Side-chain changes in a minibinder against Hfq

The target is the bacterial RNA-binding protein Hfq: MAKIKNNCQDNFLQQVRREKVGVIIYLVNGFQLKGIVRGYDNFTLFLENEGKIQMVYKHAITTISPMKPIKIAFSPVQDIQEMSDKKIVSENEDNEE

Our starting minibinder is: SNIPVYFFFFPPGSKEEAENEVDALMAALKRAAERGASKKELRRIERRLSRILRRNFPERAKQYIKHLKEQFKIFVRYAEANQ

Backbone model:
């Protein structure tokens, strides 16, 4: 059974690639990379900056931030619909505090 | 607008349950901010996130929490604008 991956990272990568939104990638060593996500798999992503493509291992990444608002981060319609169908628990985690 | 939104990436072999809980709490923080929730409610979610990040990802906790704190400040300002 193929389900929507329930980790936020793949949904985010799919969206920024689809919308061609630039990202800032923060690495475990404290450095930053900027660019457009051109592809990814379970272990890597390919970042383009100024016509050059580099491969970045996901395990070297701590966080990624989009440079512009994207729908999955600021428009809860699609993400929440997917989670609602399976019992949305984000705001009622059932164990507030 | 150019509001930073941090998405956390986890080391290999991380427990799926911990990853899912972090993602769910980040979504909850965002939704609470969109509702104009109080700073107290937002901080409660942020504190729970901090605990989970430190417990499950100790080698990355410093960077994660730095970005979580920055994200929290952004969401507090956003929540205040939505009140």
């Amino acid at each position: 059974m193929a389900k929507i991956k329930n980790n936020c990272q793949d949904n985010f990568l799919q969206q920024v690639r689809r919308e061609k939104v630039g990202v800032i990638i923060y690495l475990v060593n404290g450095f930053q990379l900027k660019g457009i996500v051109r592809g990814y798999d379970n272990f890597t992503l390919f970042l383009e900056n100024e016509g050059k493509i580099q491969m970045v291992y996901k395990h070297a990444i701590t966080t990624i931030s989009p440079m512009k608002p994207i729908k999955i981060a600021f428009s809860p319609v699609q993400d929440i619909q997917e989670m609602s169908d399976k019992k949305i628990v984000s705001e009622n985690e059932d164990n507030e505090e | 607008s150019n509001i930073p939104v941090y998405f956390f990436f986890f080391p290999p072999g991380s427990k799926e349950e911990a990853e899912n809980e972090v993602d769910a709490l980040m979504a909850a923080l965002k939704r609470a901010a969109e509702r104009g929730a109080s700073k107290k409610e937002l901080r409660r979610i942020e504190r729970r996130l901090s605990r989970i990040l430190r417990r499950n990802f100790p080698e990355r906790a410093k960077q994660y929490i730095k970005h979580l704190k920055e994200q929290f400040k952004i969401f507090v300002r956003y929540a205040e604008a939505n009140q």

Every structure and binding outcome here is a computational prediction rather than a measurement.

1. With alanine 28 to arginine and lysine 40 to arginine, the binder's predicted hold on the target tightens. Neither position, in helix 1 and helix 2 respectively, keeps steady contact with Hfq before or after. The pose shifts, and binder Ala27 comes to rest on target Phe74, so the benefit may be indirect. We cannot credit either mutation alone, and both enter the running best.

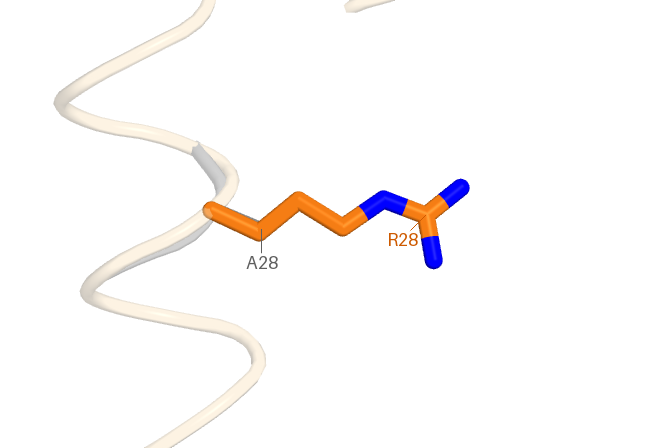
Alanine 28 to arginine, with the old binder laid onto the new pose, the old side chain gray and the new orange; target residues, otherwise blue, are too distant to appear. In every panel, a dashed line is a polar contact in that particular model; the text counts only contacts that most of the models share.

2. In silico, phenylalanine 7 to isoleucine should raise affinity greatly. In this binder loop, the ring lies against target Cys8, Phe12, Ile72 and Phe74. Isoleucine settles against target Gln9 and Phe12 and keeps the backbone hydrogen bond to Ile64, while binder Phe9 now reaches target Lys58. A compact, branched side chain probably seats the loop better. We carry Ile7 forward.

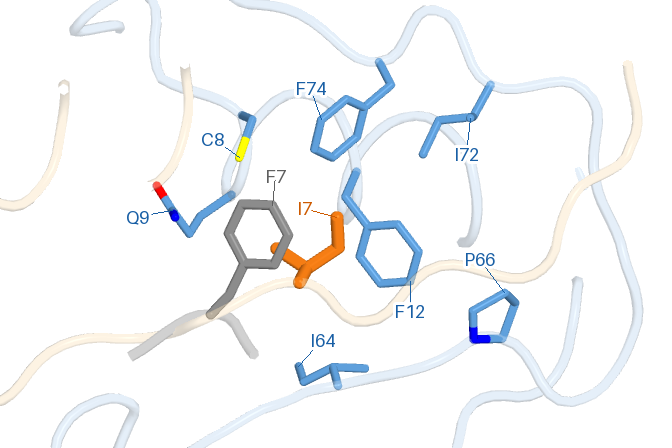
Phenylalanine 7 to isoleucine, near target Gln9, Phe12, Ile64 and Phe74.

3. We evaluate phenylalanine 9 to leucine with arginine 28 to glutamate. This mutant is predicted to bind far more weakly than the running best. Leucine keeps most of this loop position's contacts but no longer reaches target Leu13. Binder position 28 stays clear of Hfq, so we suspect lost hydrophobic packing, though this pair alone cannot establish that.

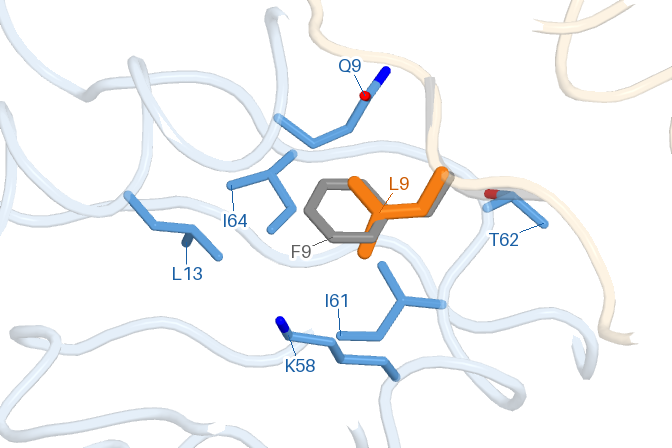
Phenylalanine 9 to leucine, near target Leu13, Ile61 and Ile64.

4. With arginine 44 to glutamine, the modelled binder appears to bind about as tightly. Neither side chain engages Hfq steadily from helix 2, which may be why removing the charge matters little. We keep Arg44.

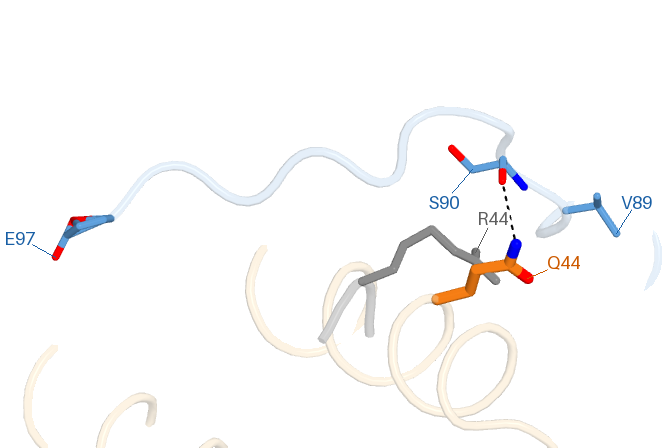
Arginine 44 to glutamine, with target Val89, Ser90 and Glu97.

5. With arginine 28 to glutamate alone, the computed hold on the target is essentially unchanged. Neither residue has a lasting partner on Hfq, and Arg28 stays. Since this charge reversal is tolerated, the leucine is the likely cause of the loss in mutant 3.

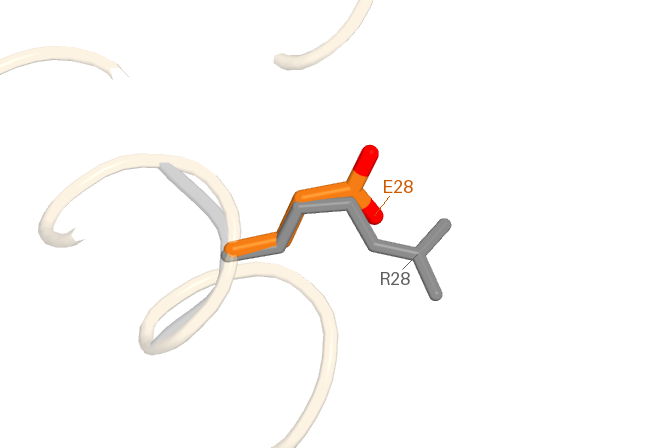
Arginine 28 to glutamate, with the old binder laid onto the new pose and no target residue close enough to draw.

6. In silico, histidine 67 to phenylalanine should lower affinity. From helix 3, both rings lie against target Tyr26 and Thr63, but only histidine hydrogen-bonds to Thr63. Phenylalanine has no polar atom in its ring, so this site seems to reward more than aromatic packing. We keep His67.

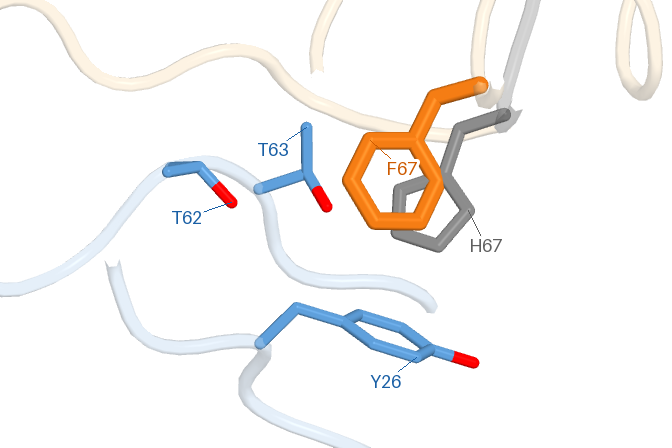
Histidine 67 to phenylalanine, beside target Tyr26, Thr62 and Thr63.

7. We evaluate isoleucine 7 to leucine, and expect much weaker binding than with the running best. Leucine retains the contacts with target Gln9, Phe12 and Ile64, and even adds Cys8. However, binder Phe9 loses target Leu13, and binder Asp23 loses its hydrogen bond to target Gln9. Moving the branch one carbon outward may disturb how the neighbours sit. Ile7 stays.

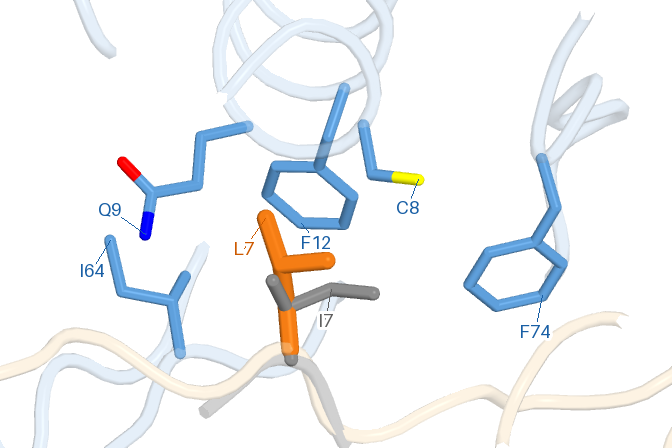
Isoleucine 7 to leucine, near target Cys8, Gln9, Phe12 and Ile64.

8. With glutamate 17 to aspartate and arginine 28 to leucine, the binder appears in the prediction to bind about as tightly. Both sit in helix 1. Position 17 remains off the interface, and Leu28 only grazes target Gln81 and Asp85, polar partners with little to offer a hydrophobic side chain. We adopt neither.

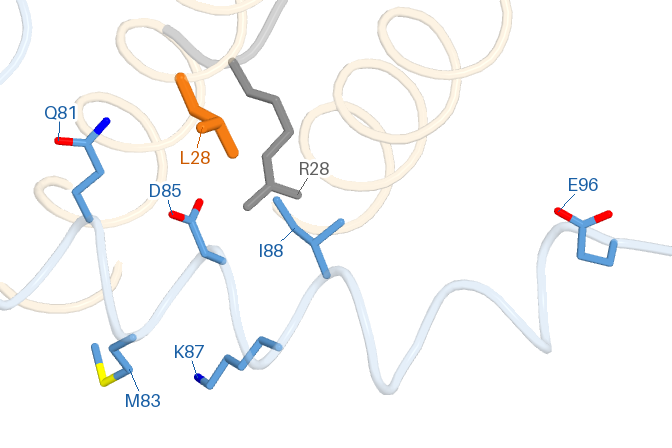
Arginine 28 to leucine, with target Gln81, Met83 and Asp85.

9. With arginine 28 to lysine, the predicted hold stays much the same. The pose moves, but lysine, like arginine, finds no steady partner on Hfq. The position seems tolerant of quite different chemistries, and the running best stands.

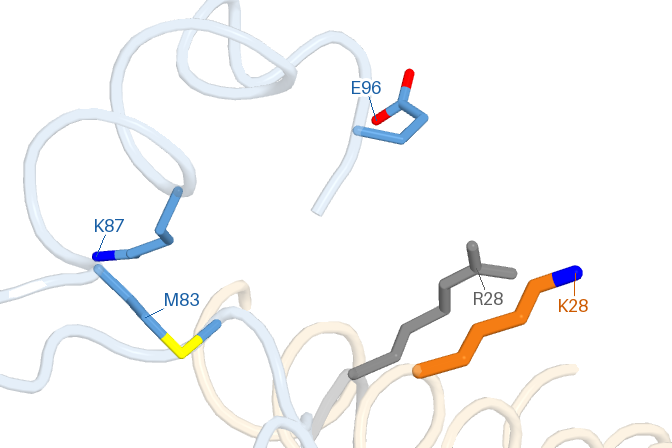
Arginine 28 to lysine, with target Met83, Lys87 and Glu96.

10. In silico, phenylalanine 9 to histidine should lower affinity sharply. Phenylalanine nestles among target Leu13, Ile61 and Ile64, alongside Gln9 and Lys58. The mutant cannot be placed reliably on Hfq, so we cannot describe its contacts. A smaller, more polar ring plausibly suits this largely hydrophobic patch poorly. We keep Phe9.

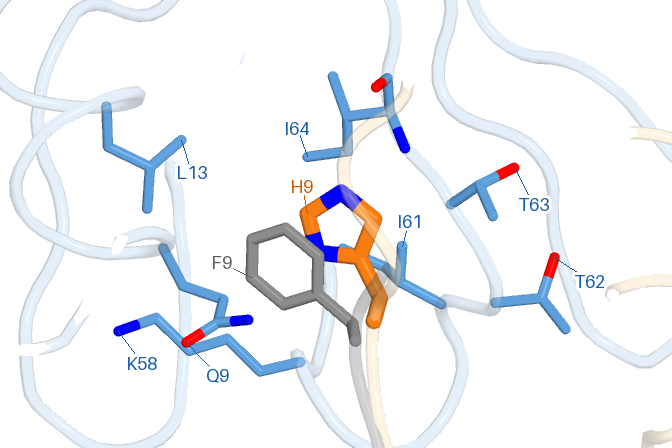
Phenylalanine 9 to histidine, laid onto the earlier pose near target Leu13, Ile61 and Ile64.

11. We evaluate aspartate 23 to tyrosine with lysine 30 to tyrosine. This mutant is computed to bind more weakly than the running best. On helix 1, Tyr23 still touches target Cys8 and hydrogen-bonds to Gln9, adding packing against Asn6 and Gln9. Binder Tyr30 keeps target Phe74 and adds Ile72. These broader contacts do not explain the loss, and we cannot separate the mutations. Both are dropped.

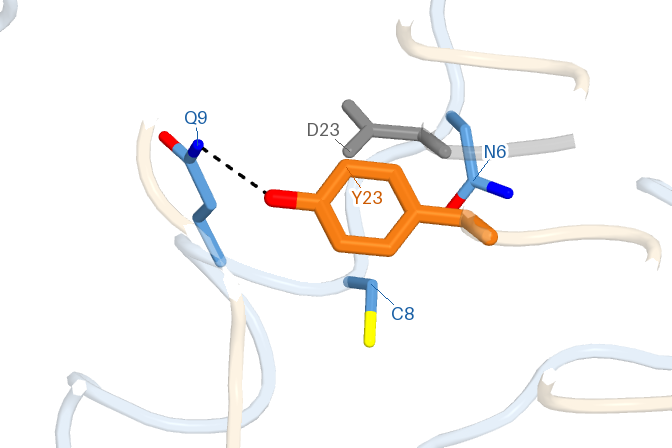
Aspartate 23 to tyrosine, beside target Asn6, Cys8 and Gln9.

12. With tyrosine 6 to isoleucine and alanine 24 to glycine, the modelled binder appears to bind more tightly. Loop position 6 gives up target Tyr26 but keeps Ser65, while position 24, in helix 1, remains out of contact. The binder shifts: its Pro4 meets target Lys68, its Ile7 leans on target Ile64, and its Gln63 hydrogen-bonds to the backbone of target Val28. This reseating may explain the gain, though neither mutation is isolated. Both join the running best.

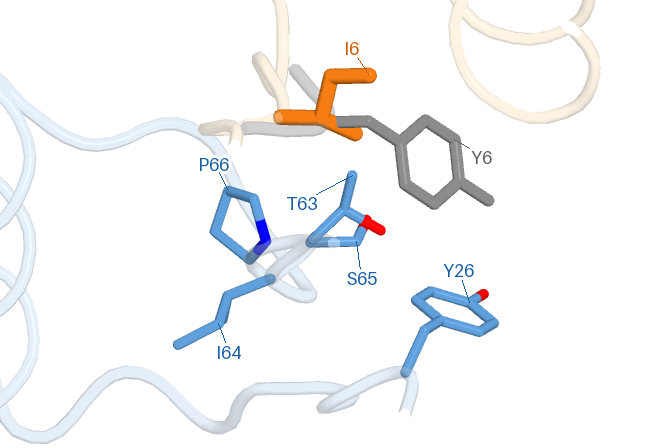
Tyrosine 6 to isoleucine, near target Tyr26, Thr63 and Ser65.

13. With asparagine 2 to methionine and isoleucine 6 to methionine, the expected hold is about the same. In a shifted pose, the loop's Met2 rests on target Pro69 and Ile70, where asparagine only brushes Pro69. Binder position 6 trades target Ser65 for Thr63, and binder Pro4 loses target Lys68. Gains and losses may cancel, and we keep neither mutation.

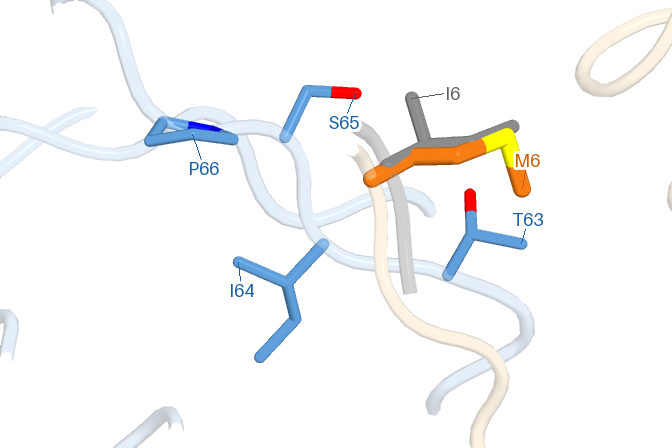
Isoleucine 6 to methionine, near target Thr63, Ile64 and Ser65.

14. In silico, aspartate 23 to asparagine with arginine 44 to methionine should leave affinity roughly unaltered. The pose moves, and binder Asn23 stays against target Cys8 without the hydrogen bond to Gln9. Binder position 44 loses a glancing contact with target Glu93. The hydrogen bond therefore looks dispensable, at least in this pairing. The running best stands.

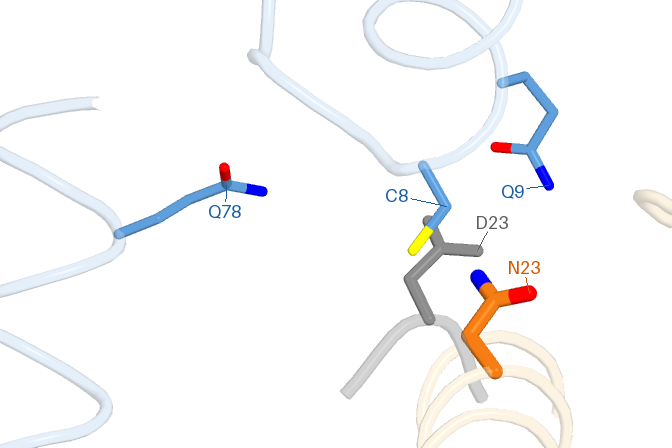
Aspartate 23 to asparagine, with target Cys8, Gln9 and Gln78.

15. We evaluate proline 4 to isoleucine with alanine 27 to tyrosine. This mutant is predicted to bind about as strongly as the running best. As the pose shifts, loop position 4 adds target Pro66 to its contacts with Lys68 and Pro69. Binder Tyr27 meets target Phe74, just as alanine does. The extra bulk seems to buy nothing, so we leave both behind.

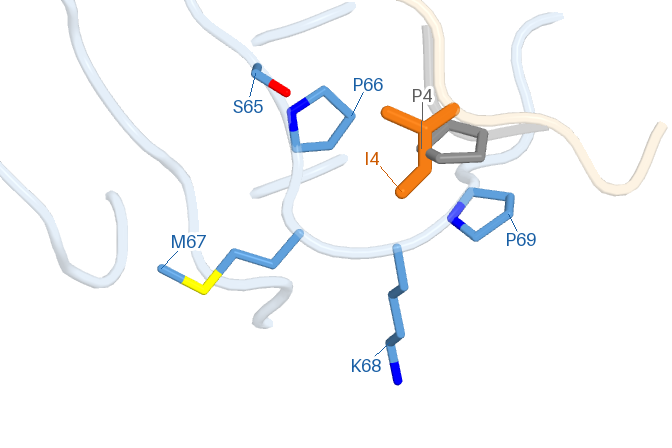
Proline 4 to isoleucine, near target Pro66, Lys68 and Pro69.

16. With isoleucine 3 to threonine, the binder appears in the model to bind far less tightly. Isoleucine only skims target Pro69, and threonine only skims Ile70, but the surrounding loop moves. Binder Pro4 loses target Lys68 and Pro69, and binder Ile6 loses target Ser65, while binder Val5 picks up target Phe12, Ser65 and Pro66. Isoleucine may help position the loop in a way the smaller, polar threonine cannot. Ile3 stays.

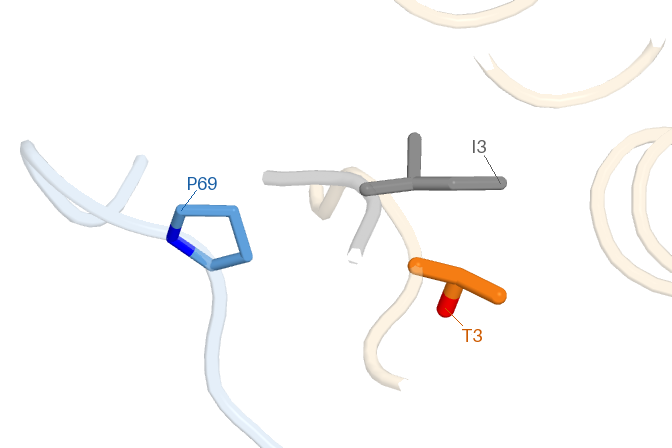
Isoleucine 3 to threonine, beside target Pro69.

17. With phenylalanine 9 to asparagine and arginine 47 to alanine, the predicted hold loosens greatly. In an altered pose, binder Asn9 hydrogen-bonds to the backbone of target Lys58 and Ile61, but gives up packing against Gln9, Leu13, Lys58 and Ile64. Position 47, in helix 2, loses only a faint contact with target Glu96. The mutations are not separated, but polar bonds probably cannot replace the ring's hydrophobic packing. We keep neither.

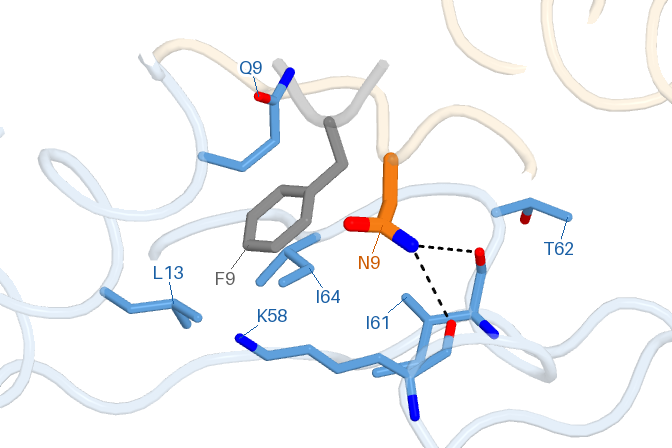
Phenylalanine 9 to asparagine, near target Leu13, Lys58, Ile61 and Ile64.

The best design overall is mutant 12, which carries Ile6, Ile7, Gly24, Arg28 and Arg40. Its interface is confidently modelled, and it is predicted to bind far more strongly than the start. Its sequence is: SNIPVIIFFFPPGSKEEAENEVDGLMARLKRAAERGASKRELRRIERRLSRILRRNFPERAKQYIKHLKEQFKIFVRYAEANQ

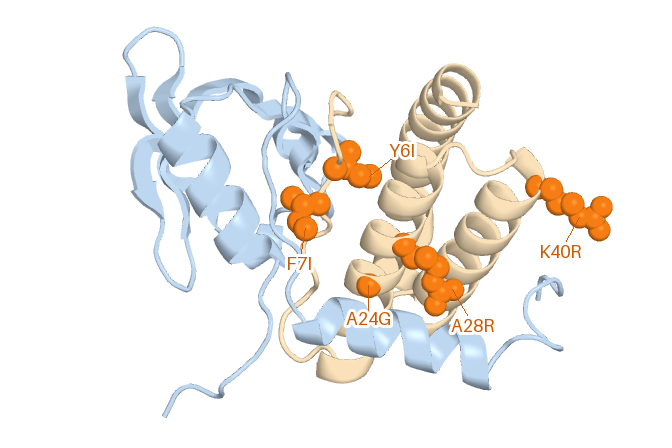
The final complex, with Hfq pale blue, the binder pale orange and side chains that differ from the start as orange spheres.

So what does Hfq want from a binder? The predictions favor a loop whose positions 7 and 9 form backbone hydrogen bonds with target Ile64 and Thr62. Of the residues tried, position 7 does best with isoleucine against target Phe12, and position 9 with phenylalanine among target Leu13, Ile61 and Ile64. On helix 3, they favor His67, which both packs against target Thr63 and hydrogen-bonds to it. Binder Arg60, Gln63 and Tyr64 add contacts nearby, though we never vary them. Ile6 with Gly24, and Arg28 with Arg40, are favored as pairs, while positions 28 and 44 tolerate change.

The predictions argue against leucine or phenylalanine at binder position 7, smaller or polar residues at 9, phenylalanine at 67, and tyrosines together at 23 and 30. They also disfavor threonine at 3, even though that position hardly meets the target. Here, how the whole loop sits appears to matter more than how much any added side chain touches.